The target is a fluoroacetyl-CoA-specific thioesterase-like domain-containing protein from Bacteroidales, possibly a single domain of it. Its site spans several strands, neighboring loops and a helix near the C-terminus.

Target sequence: MEELKIGMKNRSEMTVTDETTAIRYDSGALPVFSTPAMLALMEGASWHLVKNVSGQDTVGTLVNIEHLRACKVGTKVWAEAELTAIEGRKLSFNVTACDDKGVIGKGYHERFIVDPERFMGKL

The binder is a nanobody (VHH) that starts as: EVQLVESGGGLVQPGRSLTLSCAASGFTFRRFEMGWYRQAPGKQRELVAAIDDDYIAYADSVKGRFTISRDNAKNSIYLQMNSLRPEDTALYYCAAFLMSDEFKQYWGQGTQVTVSS

In silico complex, binder last:
Amino acid sequence: MEELKIGMKNRSEMTVTDETTAIRYDSGALPVFSTPAMLALMEGASWHLVKNVSGQDTVGTLVNIEHLRACKVGTKVWAEAELTAIEGRKLSFNVTACDDKGVIGKGYHERFIVDPERFMGKL
Amino acid sequence: EVQLVESGGGLVQPGRSLTLSCAASGFTFRRFEMGWYRQAPGKQRELVAAIDDDYIAYADSVKGRFTISRDNAKNSIYLQMNSLRPEDTALYYCAAFLMSDEFKQYWGQGTQVTVSS
């Protein structure tokens, strides 16, 4: 396991399916890639970055994203997370989602490093 | 108003000791995990030691040399730094982290520790 450093990146990929549309998520009435599913992909890229590098677990605490372009079912999409700040237990990320035509979403995400057992035990 | 006020930093020779103190106010002290972090010029801020009710952690680079302690009656934490090395030179920050369903992190202004001949 390595130390986290600002500038590290990770990527997560998926294909849009009927399970990830706005209709399925109840986040809209159209069969397009849902904003919640795009956010989940961005969070996935972020937490796996941390887990793969340092082995640490995190929980998401803030999201501020824009959904810039719609995608149909069948579209291949990916998200990239870049670690931009480390402030004790708080981690900051730039997150971008894309399809083969370019950027479909972007924004900012924060996560906190936690010990899973201690965190769950205090709920 | 949350305040974390560090003291005890200074210039010392290698092999000597220093004790850092941090006095906290403006929050329910016993609910927070407390810690010491440090930052050398051009480097990322890193954990030195953390303390909660039944949990103490140290960075590998300071284990056996540094000891964190906590006095809930005085709303304070301390860092005893023994066998200081030039690599320990940094600005040392007191930090408070909330361990409930809220996610808060507070910082002091820092106290400079310089280890040099």
């Amino acid at each position: 396991m390595e130390e986290l450093k600002i500038g590290m990146k990770n990527r997560s990929e998926m294909t849009v399916t009927d399970e990830t549309t706005a209709i399925r998520y109840d986040s809209g009435a159209l069969p397009v890639f849902s904003t919640p599913a795009m956010l989940a992909l961005m969070e996935g890229a972020s937490w796996h970055l941390v887990k793969n590098v340092s082995g640490q677990d995190t929980v998401g605490t803030l999201v501020n994203i824009e959904h810039l372009r719609a995608c149909k079912v069948g579209t291949k999409v990916w998200a990239e997370a870049e670690l931009t700040a480390i402030e004790g237990r708080k981690l900051s990320f730039n997150v971008t989602a894309c399809d083969d035509k370019g950027v479909i979403g972007k924004g900012y995400h924060e996560r906190f490093i936690v010990d899973p057992e201690r965190f769950m035990g205090k709920l | 108003e949350v305040q974390l006020v560090e003291s005890g930093g200074g210039l010392v020779q290698p092999g000597r000791s220093l004790t850092l103190s941090c006095a906290a106010s403006g929050f329910t002290f016993r609910r927070f995990e407390m810690g010491w972090y440090r930052q050398a010029p051009g480097k990322q801020r890193e954990l030195v030691a953390a303390i909660d009710d039944d949990y103490i952690a140290y960075a590998d680079s300071v284990k056996g040399r540094f000891t964190i302690s906590r006095d809930n009656a005085k709303n304070s934490i301390y860092l005893q730094m023994n066998s200081l090395r030039p690599e320990d030179t940094a600005l040392y920050y007191c930090a408070a982290f909330l361990m409930s369903d809220e996610f808060k992190q507070y910082w002091g202004q820092g106290t400079q520790v310089t280890v040099s001949s």

All structures and outcomes here are computed, so they predict binding and do not measure it. Residues are numbered sequentially along each chain, without an antibody scheme. Each mutant carries a substitution in the template, meaning the best binder so far.

Y55->S, in CDR2, lowers predicted affinity. The tyrosine rests against target R118, whereas the serine mutant cannot be placed reliably on the target, so its contacts are unknown. A small polar side chain may suit this position poorly.

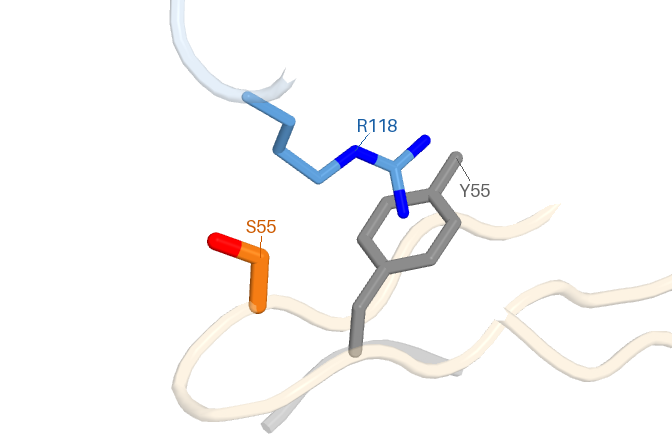
Y55->S is shown beside target R118, with the old side chain gray, the new one orange and the target residue blue. Only one of the repeated predictions is pictured each time, with dashes for its possible hydrogen bonds; a bond that most other predictions lack is treated as absent in the text.

With F97->R, in CDR3, predicted affinity falls. The phenylalanine lies against target R89 and F112, and the arginine mutant has no dependable binding geometry. Repulsion between the new positive charge and R89 is a plausible cause.

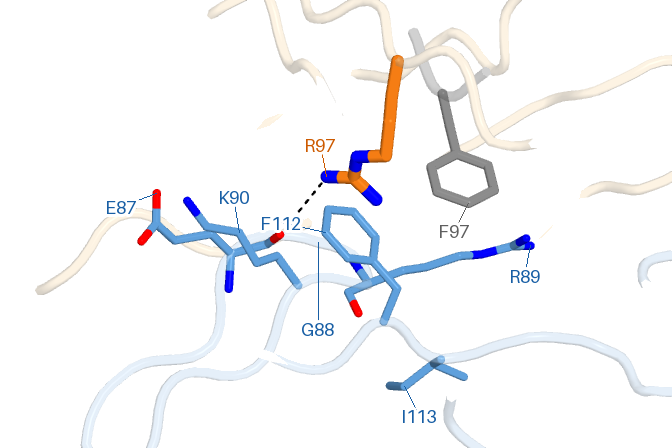
F97->R is shown with target E87 to K90, F112 and I113.

Y55->V leaves predicted affinity about the same, and the template keeps its tyrosine. Valine gives up the packing on target R118 and finds no lasting partner. That contact therefore seems dispensable, and its loss alone cannot explain the serine result.

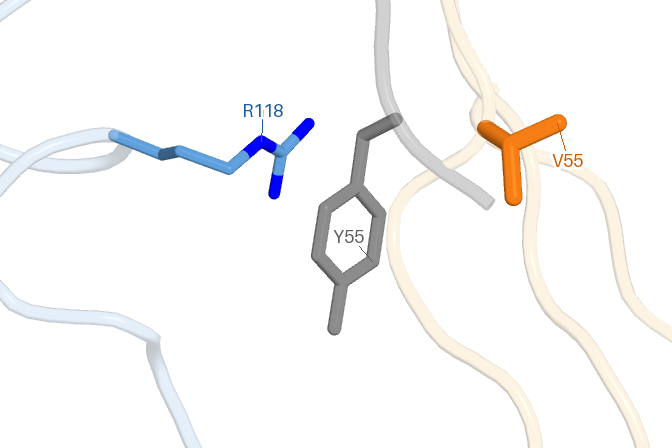
Y55->V is shown next to target R118.

A57->E, in CDR2, raises predicted affinity, and this mutant becomes the template. Alanine makes no consistent contact, while glutamate forms a salt bridge with target R89. The gain probably comes from giving that arginine another acidic partner alongside binder E33.

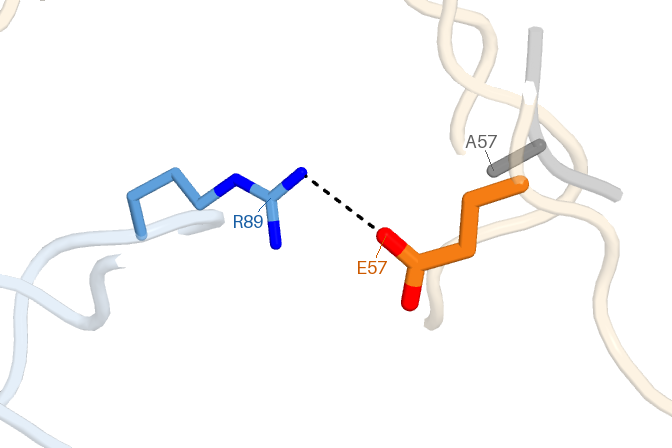
A57->E is shown with target R89.

Predicted affinity drops with E57->V. The salt bridge to target R89 disappears, and the short, neutral valine holds on to nothing in its place. Binder Q105 gains packing on target F112, apparently too little to compensate, so E57 stays.

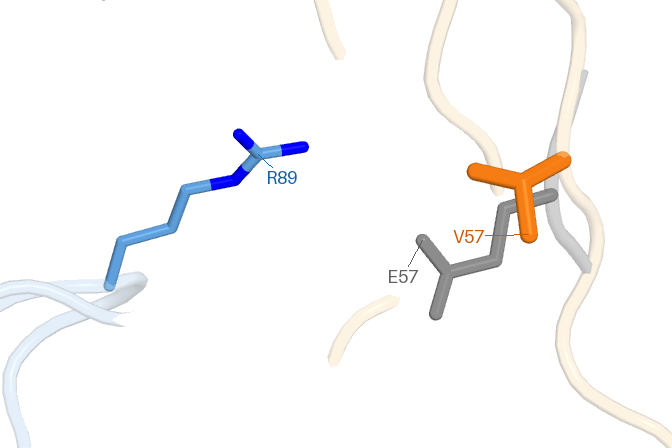
E57->V is shown beside target R89.

E33->W, in CDR1, reduces predicted affinity. The glutamate forms salt bridges with target R89 and R118, whereas tryptophan only leans on R118. Elsewhere, binder D52 gains a backbone hydrogen bond with R118, binder D53 a salt bridge to it, and binder M99 packing on R89. These seem a poor exchange for an acid that links the two arginines.

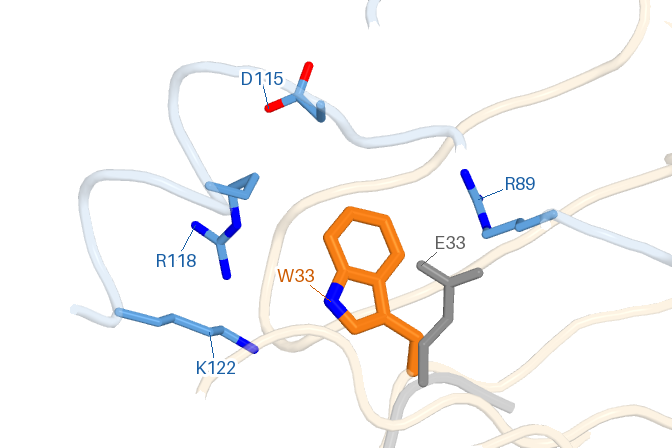
E33->W is shown among target R89, D115, R118 and K122.

Predicted affinity holds steady with Y55->W, and the substitution is not kept. Tryptophan covers target R118 as tyrosine does, and binder F97 picks up a contact with target G88. Taken with the valine result, this suggests that extra aromatic surface here offers little.

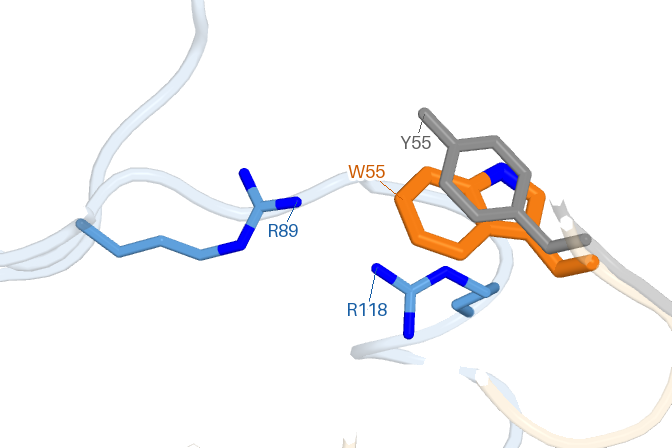
Y55->W is shown with target R89 and R118.

A50->D, in CDR2, brings predicted affinity down. Alanine only grazes target R89, while aspartate forms a salt bridge with it. Binder E33 also gains a bridge to target K122, but binder E57 loses its own to R89. The acids may compete for that arginine, with the new pairing displacing a more useful one.

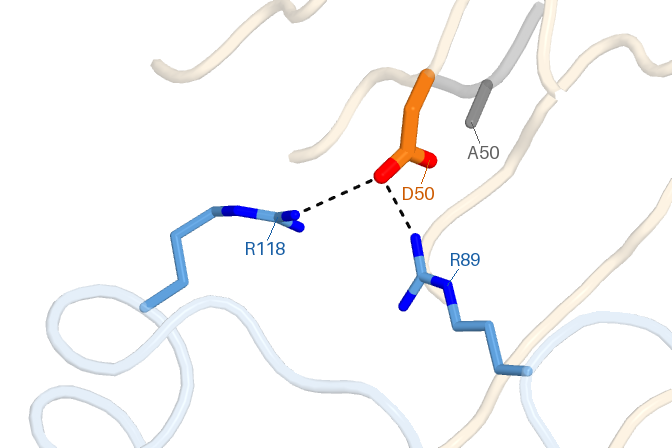
A50->D is shown near target R89 and R118.

F97->R, now made in the template carrying E57, causes a large fall in predicted affinity. In place of phenylalanine's packing on target R89 and F112, there is again no trustworthy model of the complex. The added acid nearby does not appear to make a positive charge acceptable here.

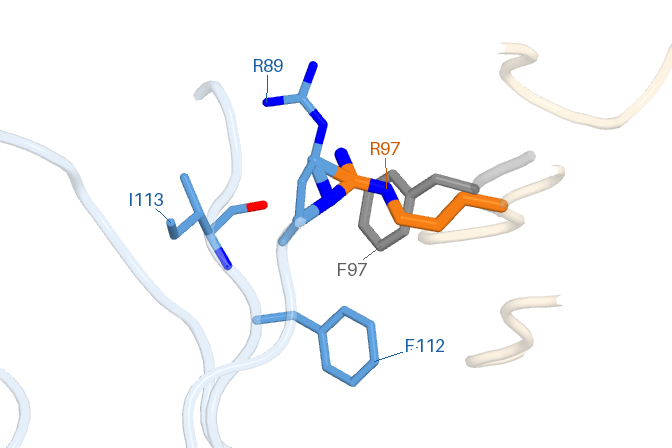
F97->R is shown with target R89, F112 and I113.

M99->Y, in CDR3, makes no appreciable difference to predicted affinity, so methionine remains. Methionine touches target V114. Tyrosine keeps that contact, extends to target R118 and F119, and hydrogen bonds to R118. The contacts do not explain why this broader footprint brings no gain.

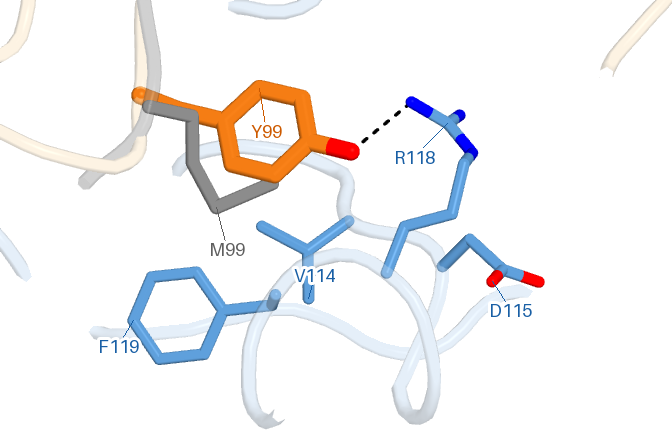
M99->Y is shown among target V114, D115, R118 and F119.

For F103->Y, in CDR3, predicted affinity declines. Phenylalanine sits on a largely nonpolar patch formed by target V59, T61, F112 and F119, and tyrosine retains all of these except F112. Its hydroxyl may shift the ring or be costly to shield from water.

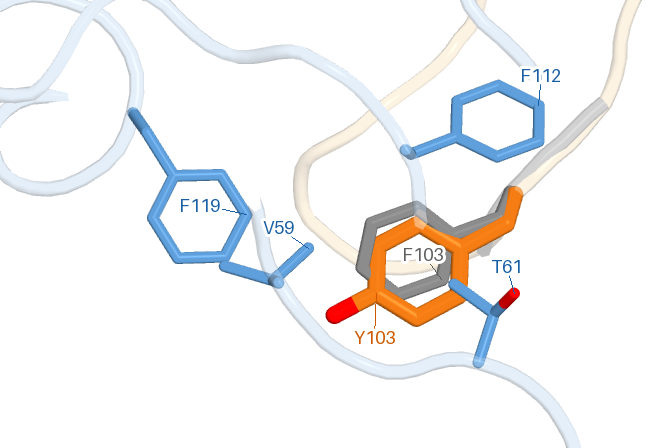
F103->Y is shown with target V59, T61, F112 and F119.

Predicted affinity rises with F97->E, which is carried forward. Where phenylalanine lies on target R89 and F112, glutamate lies along target G88 and R89 and hydrogen bonds to the R89 backbone. Binder Q105 loses its own bond to that backbone but gains packing on F112, and binder M99 comes against R89. An acidic hydrogen bond acceptor seems to suit this basic loop, which also fits the arginine results.

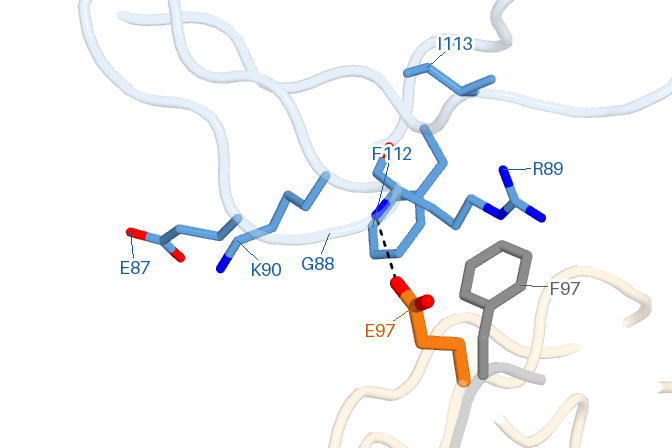
F97->E is shown beside target E87 to K90, F112 and I113.

A50->G sends predicted affinity sharply down. Alanine's light touch on target R89 vanishes, as does the packing of binder S100 on target K122 and of binder F103 on target F112. The fall comes despite new salt bridges from binder E33 to K122 and binder E97 to R89, and despite binder E46 no longer sitting near the like-charged target E3. Since aspartate also does worse, alanine may be the size that best supports the surrounding structure, with glycine leaving it too loose.

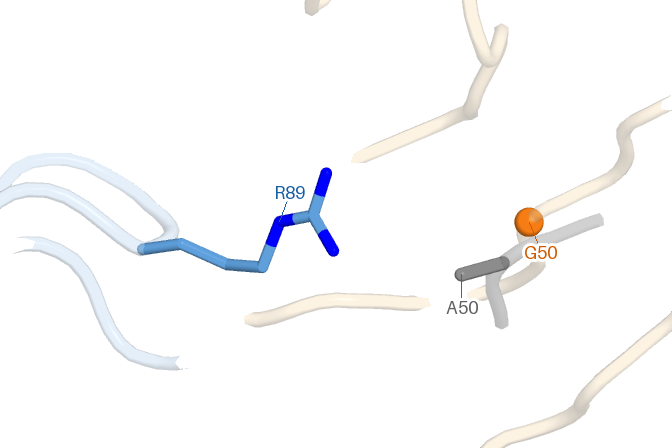
A50->G is shown next to target R89.

With Q105->D, in CDR3, predicted affinity falls steeply. Glutamine hydrogen bonds to the backbone of target E87 and rests on target F112, while the mutant's placement is too uncertain to assign contacts. Aspartate is shorter, lacks the amide's hydrogen bond donor and would put negative charge near E87, any of which could contribute.

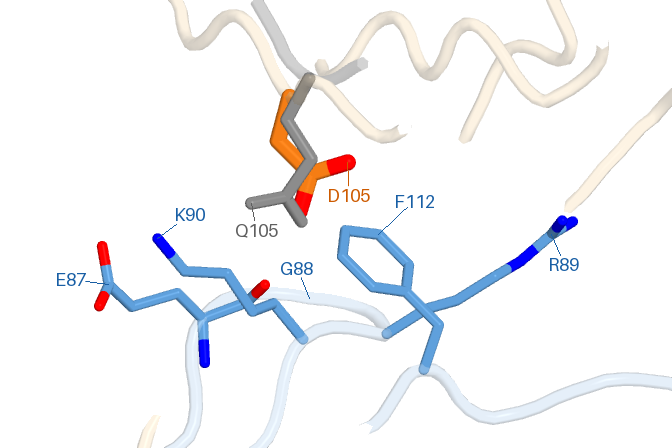
Q105->D is shown with target E87 to K90 and F112.

D52->Q, in CDR2, weakens predicted affinity. Aspartate forms salt bridges with R118 and K122 on the target helix, and glutamine meets the same residues through hydrogen bonds. With the partners unchanged, the missing charge is the likely cause.

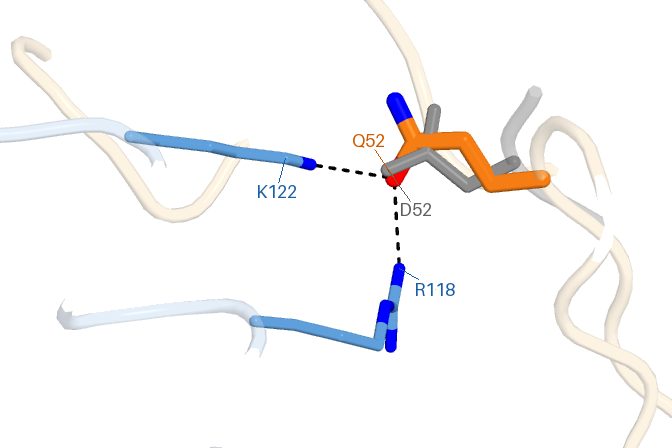
D52->Q is shown beside target R118 and K122.

D52->E lifts predicted affinity and enters the template. Glutamate preserves the salt bridges to target R118 and K122, and binder M99 gains packing on target V114. The longer side chain may reach the helix more comfortably, though the similarly sized glutamine suggests that length helps only when the charge is kept.

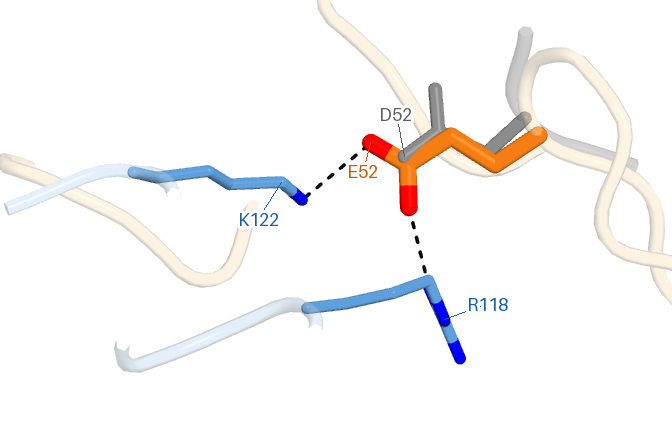
D52->E is shown with target R118 and K122.

After E57->D, predicted affinity is lower, so the template retains glutamate. Both acids form a salt bridge with target R89, and the contacts alone do not account for the difference. The shorter aspartate may make that bridge with poorer geometry.

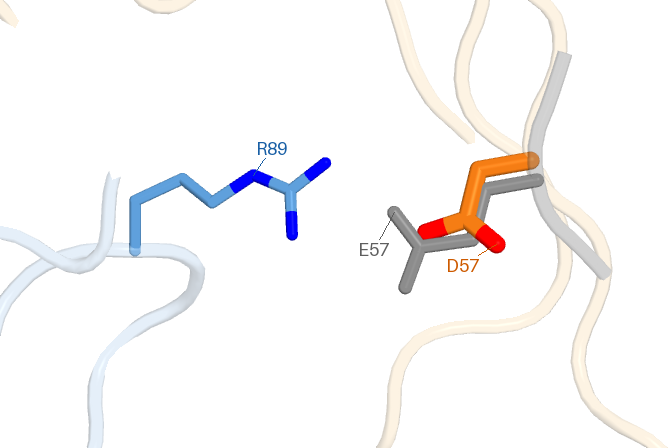
E57->D is shown near target R89.

The best design overall carries D52->E/A57->E/F97->E. Its predicted affinity is far above that of the starting nanobody, and its interface is modelled with confidence.

Final sequence: EVQLVESGGGLVQPGRSLTLSCAASGFTFRRFEMGWYRQAPGKQRELVAAIEDDYIEYADSVKGRFTISRDNAKNSIYLQMNSLRPEDTALYYCAAELMSDEFKQYWGQGTQVTVSS

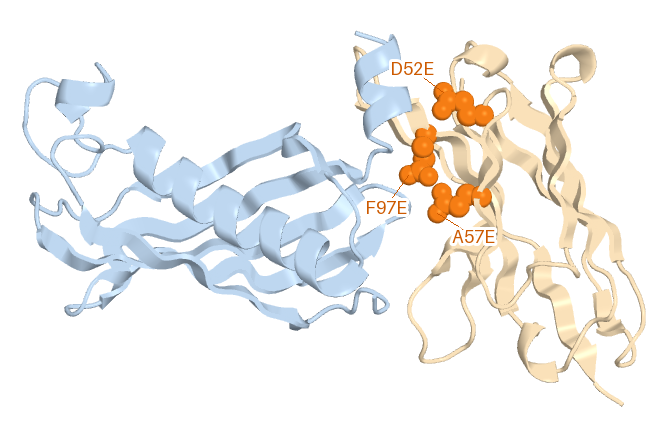
The whole final complex is shown with the target pale blue, the binder pale orange and the side chains that differ from the start as orange spheres.

Against this target, the predictions favor well-placed acids facing its basic residues R89, R118 and K122. Binder E33 spans R89 and R118, E52 pairs with R118 and K122, E57 pairs with R89, and E97 hydrogen bonds to the R89 backbone. At binder positions 52 and 57, glutamate is preferred over both aspartate and the neutral residue tried, which suggests that charge and reach both matter.

Around these acids, the predictions favor binder F103 on the patch of target V59, T61, F112 and F119, binder Q105 at the backbone of target E87, and alanine at binder position 50. Binder position 55 accepts tyrosine, valine or tryptophan, and position 99 methionine or tyrosine. The framework residues Y37, Q44 and W107 also contact the target, but their importance is untested.

The binder changes to avoid, by these predictions, are arginine at 97, removal of the acid at 33, 52 or 57, tyrosine at 103, serine at 55 and glycine at 50. Negative charge is favored only in particular places, since aspartate at 50 or 105 lowers predicted affinity even against this basic site.